User: How does a small protein cover a site where greasy helix faces lie among charged side chains and exposed backbone? The target is a bacterial flagellin N-methylase, and the binder is a 68-residue minibinder.

Target sequence: MDSLLESMKTQPYFFDDGIRFECQRCGACCTGEPGVVYVNDREITEISDFMDISRQVFIERCLYRLKTSYAIREADDGRCIFFENGCAVYPVRPLQCRTFPFWFQNMRSLYAWKGVAVVCPGIGKGHLYSKEAILECIGASYPIYEILVKEVLGR

Starting binder: RLSEEDIKFYLLLKIIEENPDAILRARPIEGSPGFYDVEVEKDGIIYSMVVDEEELRLLKSVYDRARQ

In silico complex, binder last:
Amino acid sequence: MDSLLESMKTQPYFFDDGIRFECQRCGACCTGEPGVVYVNDREITEISDFMDISRQVFIERCLYRLKTSYAIREADDGRCIFFENGCAVYPVRPLQCRTFPFWFQNMRSLYAWKGVAVVCPGIGKGHLYSKEAILECIGASYPIYEILVKEVLGR
Amino acid sequence: RLSEEDIKFYLLLKIIEENPDAILRARPIEGSPGFYDVEVEKDGIIYSMVVDEEELRLLKSVYDRARQ
């Protein structure tokens, strides 16, 4: 982690002058092709408190269990269950959703970035995120890859 | 949303960062300018991936820093 962030900090990148981003609430990242949004124990508490239901009810109704973690349920069409003309839990979105689009997989090269920039209408709009702010988002969301490794590789 | 494909590059980085004795090799791909066949060897096991120039630069930088 520290070696990665130091390497990105000291090298030229397409985001050196920052990137503008403002979520347009369009649902592009919340719908379409199925994927996984992981939630940790702290996020389970925060979201269930926001929804004014017990943790147990939240887990049973809104999550499905993986080997070492929980993920948010999806409708049959792949839509996140919280997306209904906007995200119903927007103020308490999981860290994975709050750091989008500034995930390591998107930021590692301009080629990778073009894939997300094509589909997200919020890119280029709103608040300017500095290189430093972008690196903070990369660092904050990086542990999600550790969860993904455990779930994919069977650990 | 994240998938299995999203962790390949992450795994190469982790091997390089955590194993100072790992060997990093890269060769240009004929017919695909700006793309490289990368191999990381650790304990006789070879991990390979196709990467672009910026990804290769990041791998090399992490490789060098892990050995200081």
């Amino acid at each position: 982690m520290d070696s990665l962030l130091e390497s990105m900090k000291t090298q030229p990148y397409f985001f050196d002058d920052g990137i503008r981003f403002e979520c347009q609430r369009c649902g592009a990242c919340c719908t379409g092709e199925p994927g996984v949004v992981y939630v940790n124990d702290r996020e389970i508490t925060e979201i269930s408190d926001f929804m004014d239901i017990s943790r147990q009810v939240f887990i049973e109704r809104c999550l499905y269990r993986l080997k070492t973690s929980y993920a948010i349920r999806e409708a049959d069409d792949g839509r996140c269950i919280f997306f209904e003309n906007g995200c119903a839990v927007y103020p308490v979105r999981p860290l994975q959703c709050r750091t989008f689009p500034f995930w390591f997989q998107n930021m590692r090269s301009l080629y990778a970035w073009k894939g997300v920039a094509v589909v997200c209408p919020g890119i280029g709009k709103g608040h300017l995120y500095s290189k430093e702010a972008i690196l903070e988002c990369i660092g904050a969301s990086y542990p999600i890859y550790e969860i993904l490794v455990k779930e994919v590789l069977g650990r | 949303r994240l998938s299995e494909e999203d962790i390949k590059f992450y795994l190469l980085l982790k091997i390089i960062e955590e194993n100072p004795d790992a060997i990093l090799r890269a060769r240009p791909i004929e017919g695909s300018p700006g793309f490289y066949d990368v191999e990381v060897e650790k304990d006789g096991i070879i991990y390979s991936m196709v990467v672009d120039e910026e990804e290769l630069r990041l791998l090399k930088s992490v490789y060098d820093r892990a050995r200081q």

Reply: It has to bury nonpolar surface while giving nearby polar groups suitable partners. Every structure and outcome here is a computed prediction, plausible but untested by experiment.

The binder's first helix lies against target F104, Y142, Y145 and V149, and its second runs past target S7, Q11 and S109. This design is the initial reference, and any variant that beats the reference replaces it.

User: What does I7V do in the first helix?

Reply: It outperforms the start in silico and becomes the reference. Valine is a carbon shorter than isoleucine but rests on the same hydrophobic patch, target L148, V149 and V152. The binder's N-terminal loop picks up contacts elsewhere, but the local packing does not explain the gain.

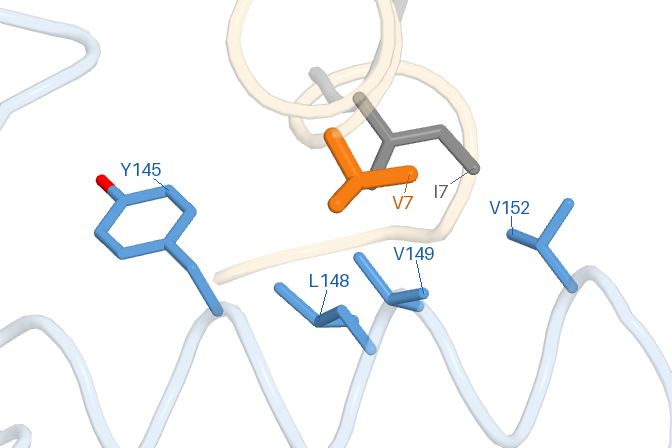
I7V beside target Y145, L148, V149 and V152, with the old side chain gray, the new one orange and target residues blue. The close-ups each come from a single predicted structure, whose polar contacts are dashed; some don't hold up in repeat predictions, and the text doesn't count them.

User: And F9K+E17T, in the same helix?

Reply: Predicted binding is far weaker. Binder F9 lies against target F104 and R108, whereas lysine loses F104 and brings a positive charge near the arginine. Threonine also gives up binder E17's hydrogen bonds to target M1, D2 and S3. Either change could be costly.

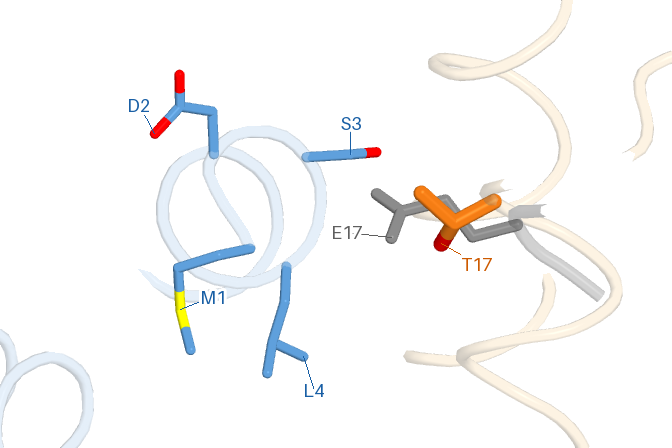
E17T near target M1, D2, S3 and L4.

User: What about K14E+S61D, one in each helix?

Reply: This pair comes out ahead in the prediction and is carried forward. Reversing the charge at binder position 14 trades a salt bridge with target E146 for one with target R155. Binder D61 keeps serine's hydrogen bond to target S7 and adds packing against it. Neither substitution can be credited separately.

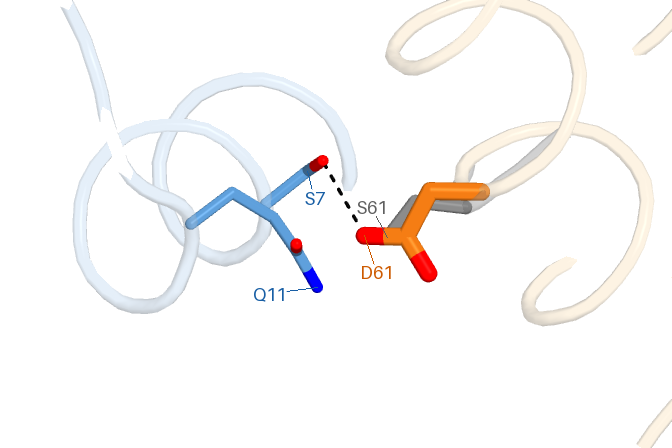
S61D with target S7 and Q11.

User: How does E17M fare?

Reply: It underperforms by a wide margin in silico. In the current reference, binder E17 only grazes target M1 and S3, and methionine is similarly loose against target S3, L4 and Y142. Binder Y10 loses a hydrogen bond to target E146, but the faint local contacts leave the drop unexplained.

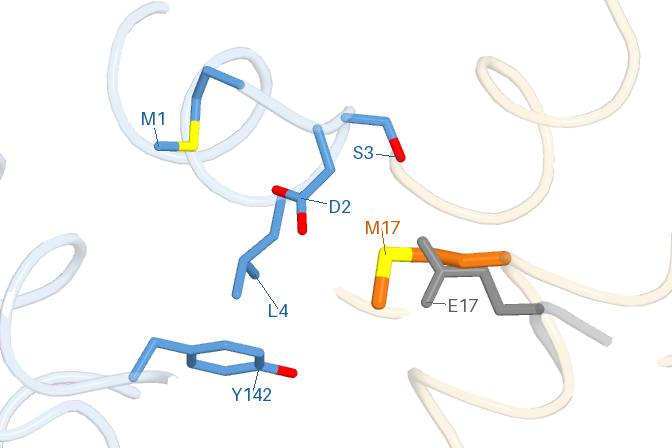
E17M among target M1, S3, L4 and Y142.

User: What happens with E14W?

Reply: Predicted affinity is much lower, so E14 stays. Tryptophan settles against target M1, V149 and L153 but forfeits the salt bridge to target R155, and binder D6 loses its own to target R108. The added hydrophobic contact apparently cannot make up for those charge pairs.

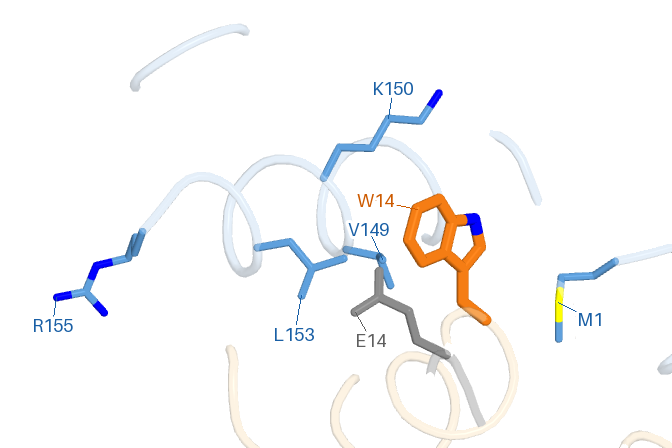
E14W alongside target M1, V149, L153 and R155.

User: And R1G+Y10L?

Reply: The variant falls far behind in the prediction. Binder R1, in the N-terminal loop, lies along target E33, P34 and G35 and hydrogen-bonds to the E33 backbone, while glycine hardly reaches that loop. In the first helix, leucine preserves Y10's packing with target Y142, Y145 and V149 but has no hydroxyl for target E146. Both losses may matter.

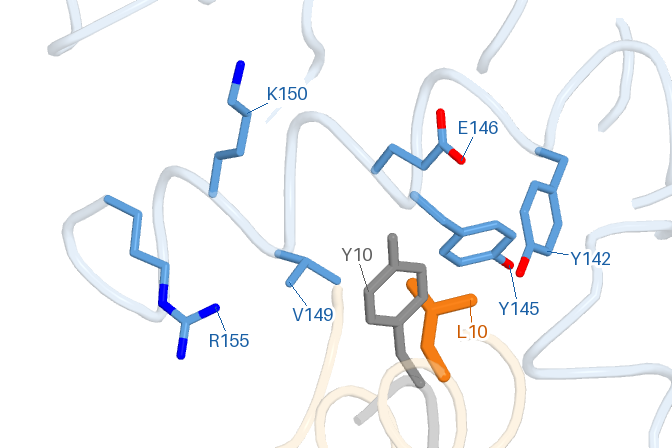
Y10L facing target Y142, Y145, E146 and V149.

User: What does E54K+R57Y do to the second helix?

Reply: Predicted binding is much weaker, and the binder shifts on the target. Binder E54 and R57 hydrogen-bond to the backbone of target L110 and P12, respectively. Afterwards, lysine sits by target V149 and tyrosine has no lasting partner. Lysine cannot accept a hydrogen bond as glutamate does, and the shift suggests these backbone links help set the orientation.

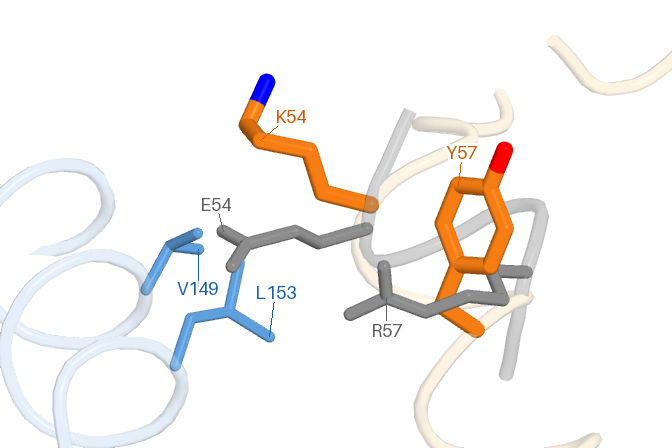
E54K+R57Y near target V149 and L153, with the old binder superimposed on the new pose.

User: How about F9H+Y10F?

Reply: It underperforms the reference in silico. Histidine stays against target R108 but leaves target F104. Phenylalanine at binder position 10 keeps target Y142 and Y145 and reaches M1 and F104, while losing V149 and the E146 hydrogen bond. Simply keeping rings at both positions seems insufficient.

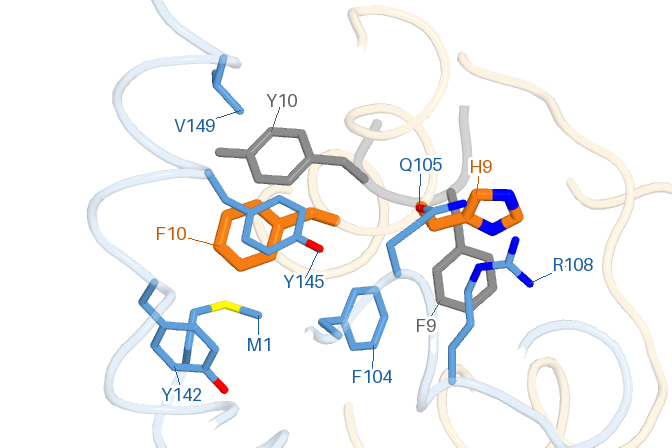
F9H+Y10F with target F104, R108, Y142 and Y145.

User: What comes of D6S+F9Y?

Reply: Predicted affinity is far lower. Serine, in the first helix, hydrogen-bonds to target Q105 and Y145 but cannot replace aspartate's salt bridge with target R108. Tyrosine retains F9's contacts with target F104 and R108. The missing charge is a plausible cause, though the added ring hydroxyl may also be unwelcome.

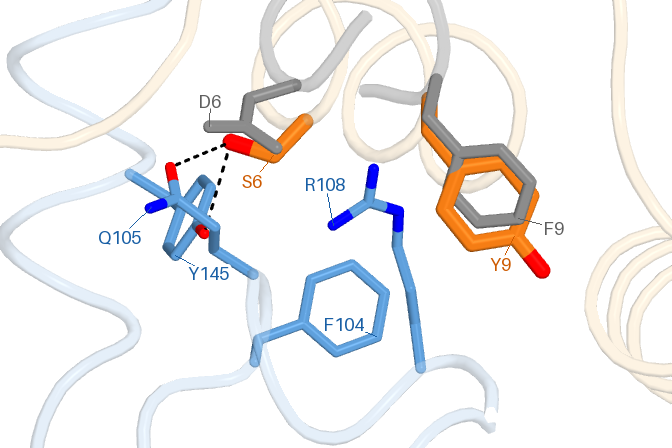
D6S+F9Y beside target F104, Q105, R108 and Y145.

User: And Y10I+V62N?

Reply: This one comes out far behind in the prediction. Isoleucine touches target F104, Y142 and V149 but loses Y145 and E146, and binder E14 now sits near the like charge of target E146. In the second helix, asparagine exchanges valine's nonpolar contact with target L4 for a hydrogen bond to target S3, which may not repay the cost of shedding water.

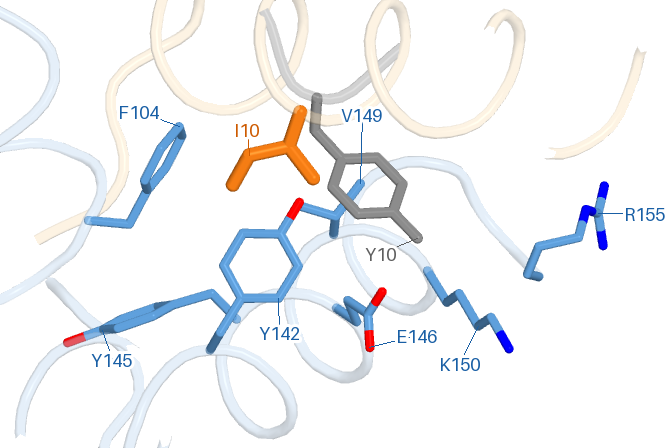
Y10I amid target F104, Y142, Y145, E146 and V149.

User: What is the effect of R1S+E5K?

Reply: Predicted binding is stronger, making this the new reference. Serine hydrogen-bonds to target E33 and stays against it, without arginine's reach to target P34 and G35. Binder position 5, in the first helix, only brushes target R108 with either charge. Binder L58 gains contact with target L4, but nothing shows clearly which substitution helps.

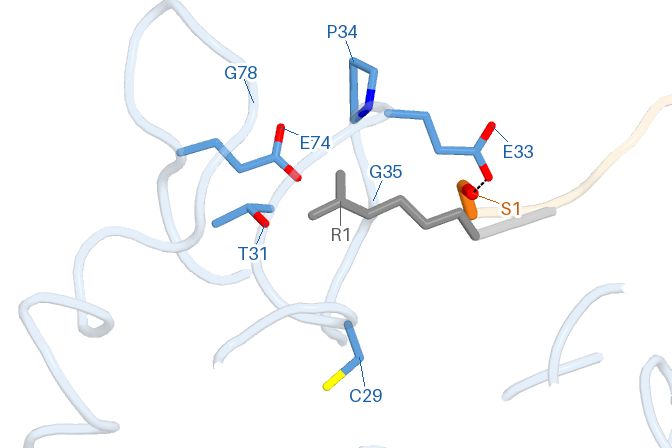
R1S by target E33, P34 and G35.

User: What about L2K+E55Q?

Reply: It underperforms heavily in silico, and the binder cannot be placed reliably. In the reference, binder L2 reaches from its loop to target Y145, L148 and V149, while binder E55 in the second helix pairs with target R108. Charging a hydrophobic contact and neutralizing a salt bridge could each do harm.

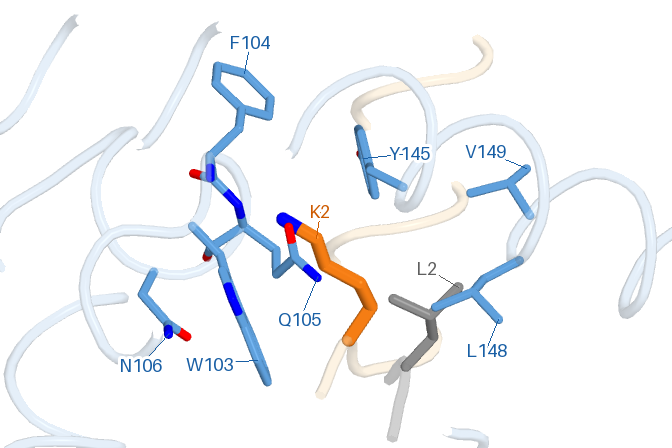
L2K overlaid on the earlier design's pose, near target Y145, L148 and V149.

User: How does E17M+K42L compare?

Reply: Predicted affinity is essentially unchanged, and the reference stands. Binder position 17 skims the target's N-terminus before and after, and position 42, on the second strand, has no persistent target contact. E17M alone is costly in the earlier reference, so either K42L or the changed background may account for the difference.

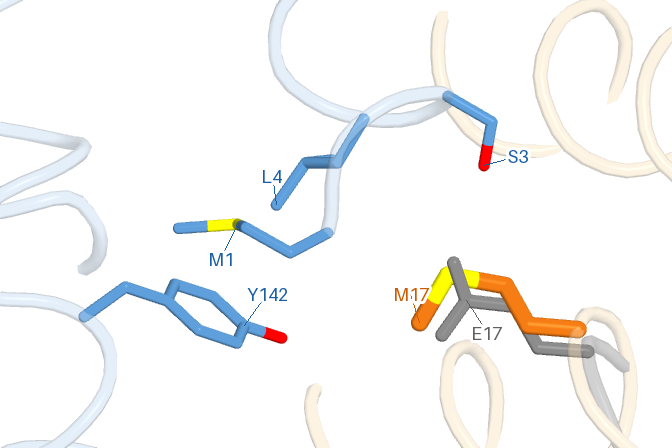
E17M next to target M1, S3, L4 and Y142.

User: And E54D+A66V, in the second helix?

Reply: The variant is about level in the prediction and is not adopted. Aspartate keeps the contact with target S109 and the hydrogen bond to the L110 backbone, though it drops the one E54 now makes to the target's F14 backbone. Valine adds only a glancing touch on target S3.

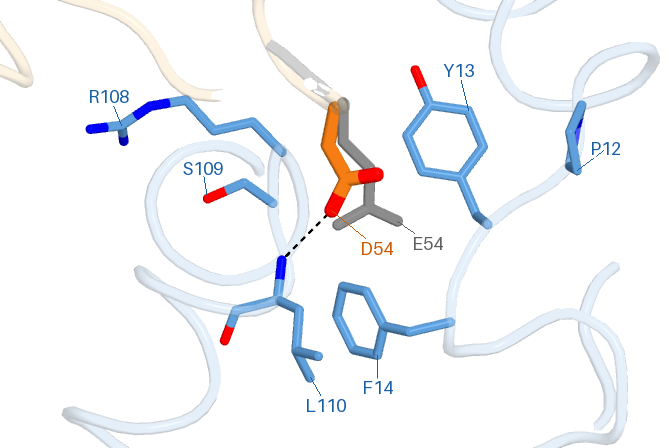
E54D with target F14, S109 and L110.

User: What does I29A+E54D give?

Reply: Predicted binding is about the same, so the reference holds. Binder position 29 is in a loop and engages the target with neither side chain. Aspartate again retains target S109 and L110, suggesting that a shorter acid can serve here.

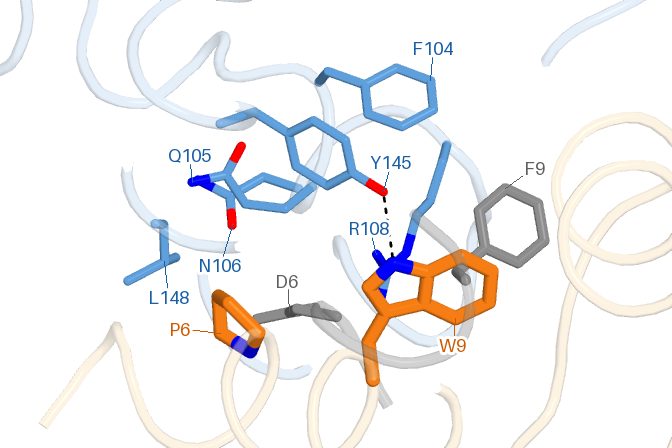
D6P+F9W beside target F104, Q105, R108 and Y145.

User: That sets I29A+E54D against the reference. What about D6P+F9W?

Reply: Predicted affinity is far lower, with no dependable binding arrangement, and the pair is not kept. Proline removes the charge binder D6 offers target R108 and may disturb the first helix. Tryptophan may be too bulky for binder F9's place against target F104 and R108. This contrasts with I29A+E54D, which stays level with the same reference in the prediction while conserving its acid.

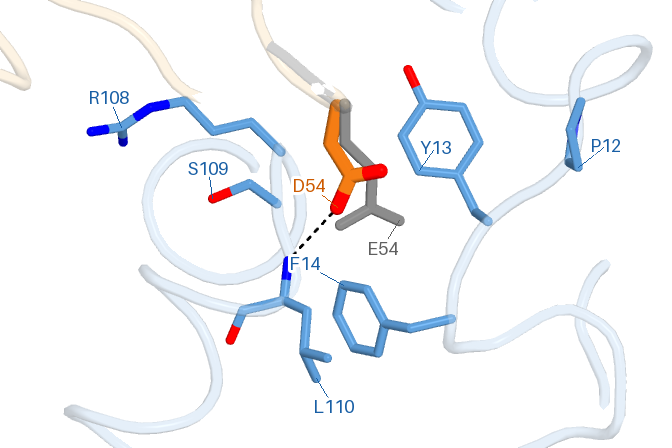
E54D, from I29A+E54D, near target F14, S109 and L110.

User: Which design is best overall?

Reply: The one carrying I7V+K14E+S61D+R1S+E5K, which far outperforms the start in silico and has a confidently predicted interface.

Final binder: SLSEKDVKFYLLLEIIEENPDAILRARPIEGSPGFYDVEVEKDGIIYSMVVDEEELRLLKDVYDRARQ

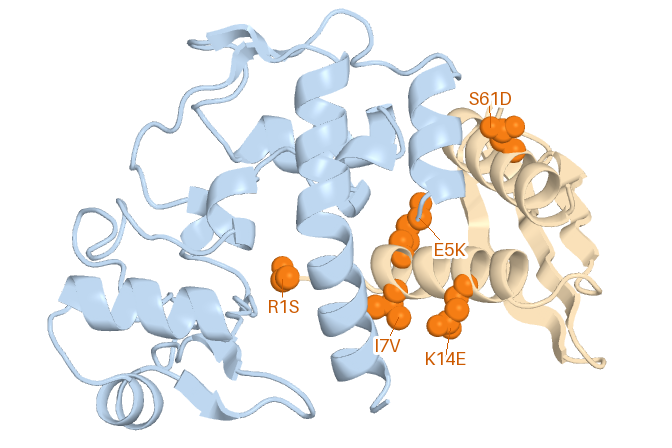
The final complex, with the target pale blue, the binder pale orange and side chains that differ from the start as orange spheres.

User: What does this target want from a binder?

Reply: The predictions favor a nonpolar core edged with matched polar groups. Binder L2, V7 and L11 cover the target helix from Y145 to L153, while binder L13 and L58 meet target L4 and F104. Phenylalanine suits binder position 9, and tyrosine at 10 combines packing with a hydrogen bond to target E146, though both preferences rest on paired substitutions.

Around that core, they favor acids at binder positions 6 and 55 for target R108, and at 14 for target R155. Either acid at binder position 54 and arginine at 57 engage the target backbone, and binder D61 bonds to target S7. They argue against putting charge into the hydrophobic contacts, replacing the aromatic pair, or trading salt bridges and backbone hydrogen bonds for bulk.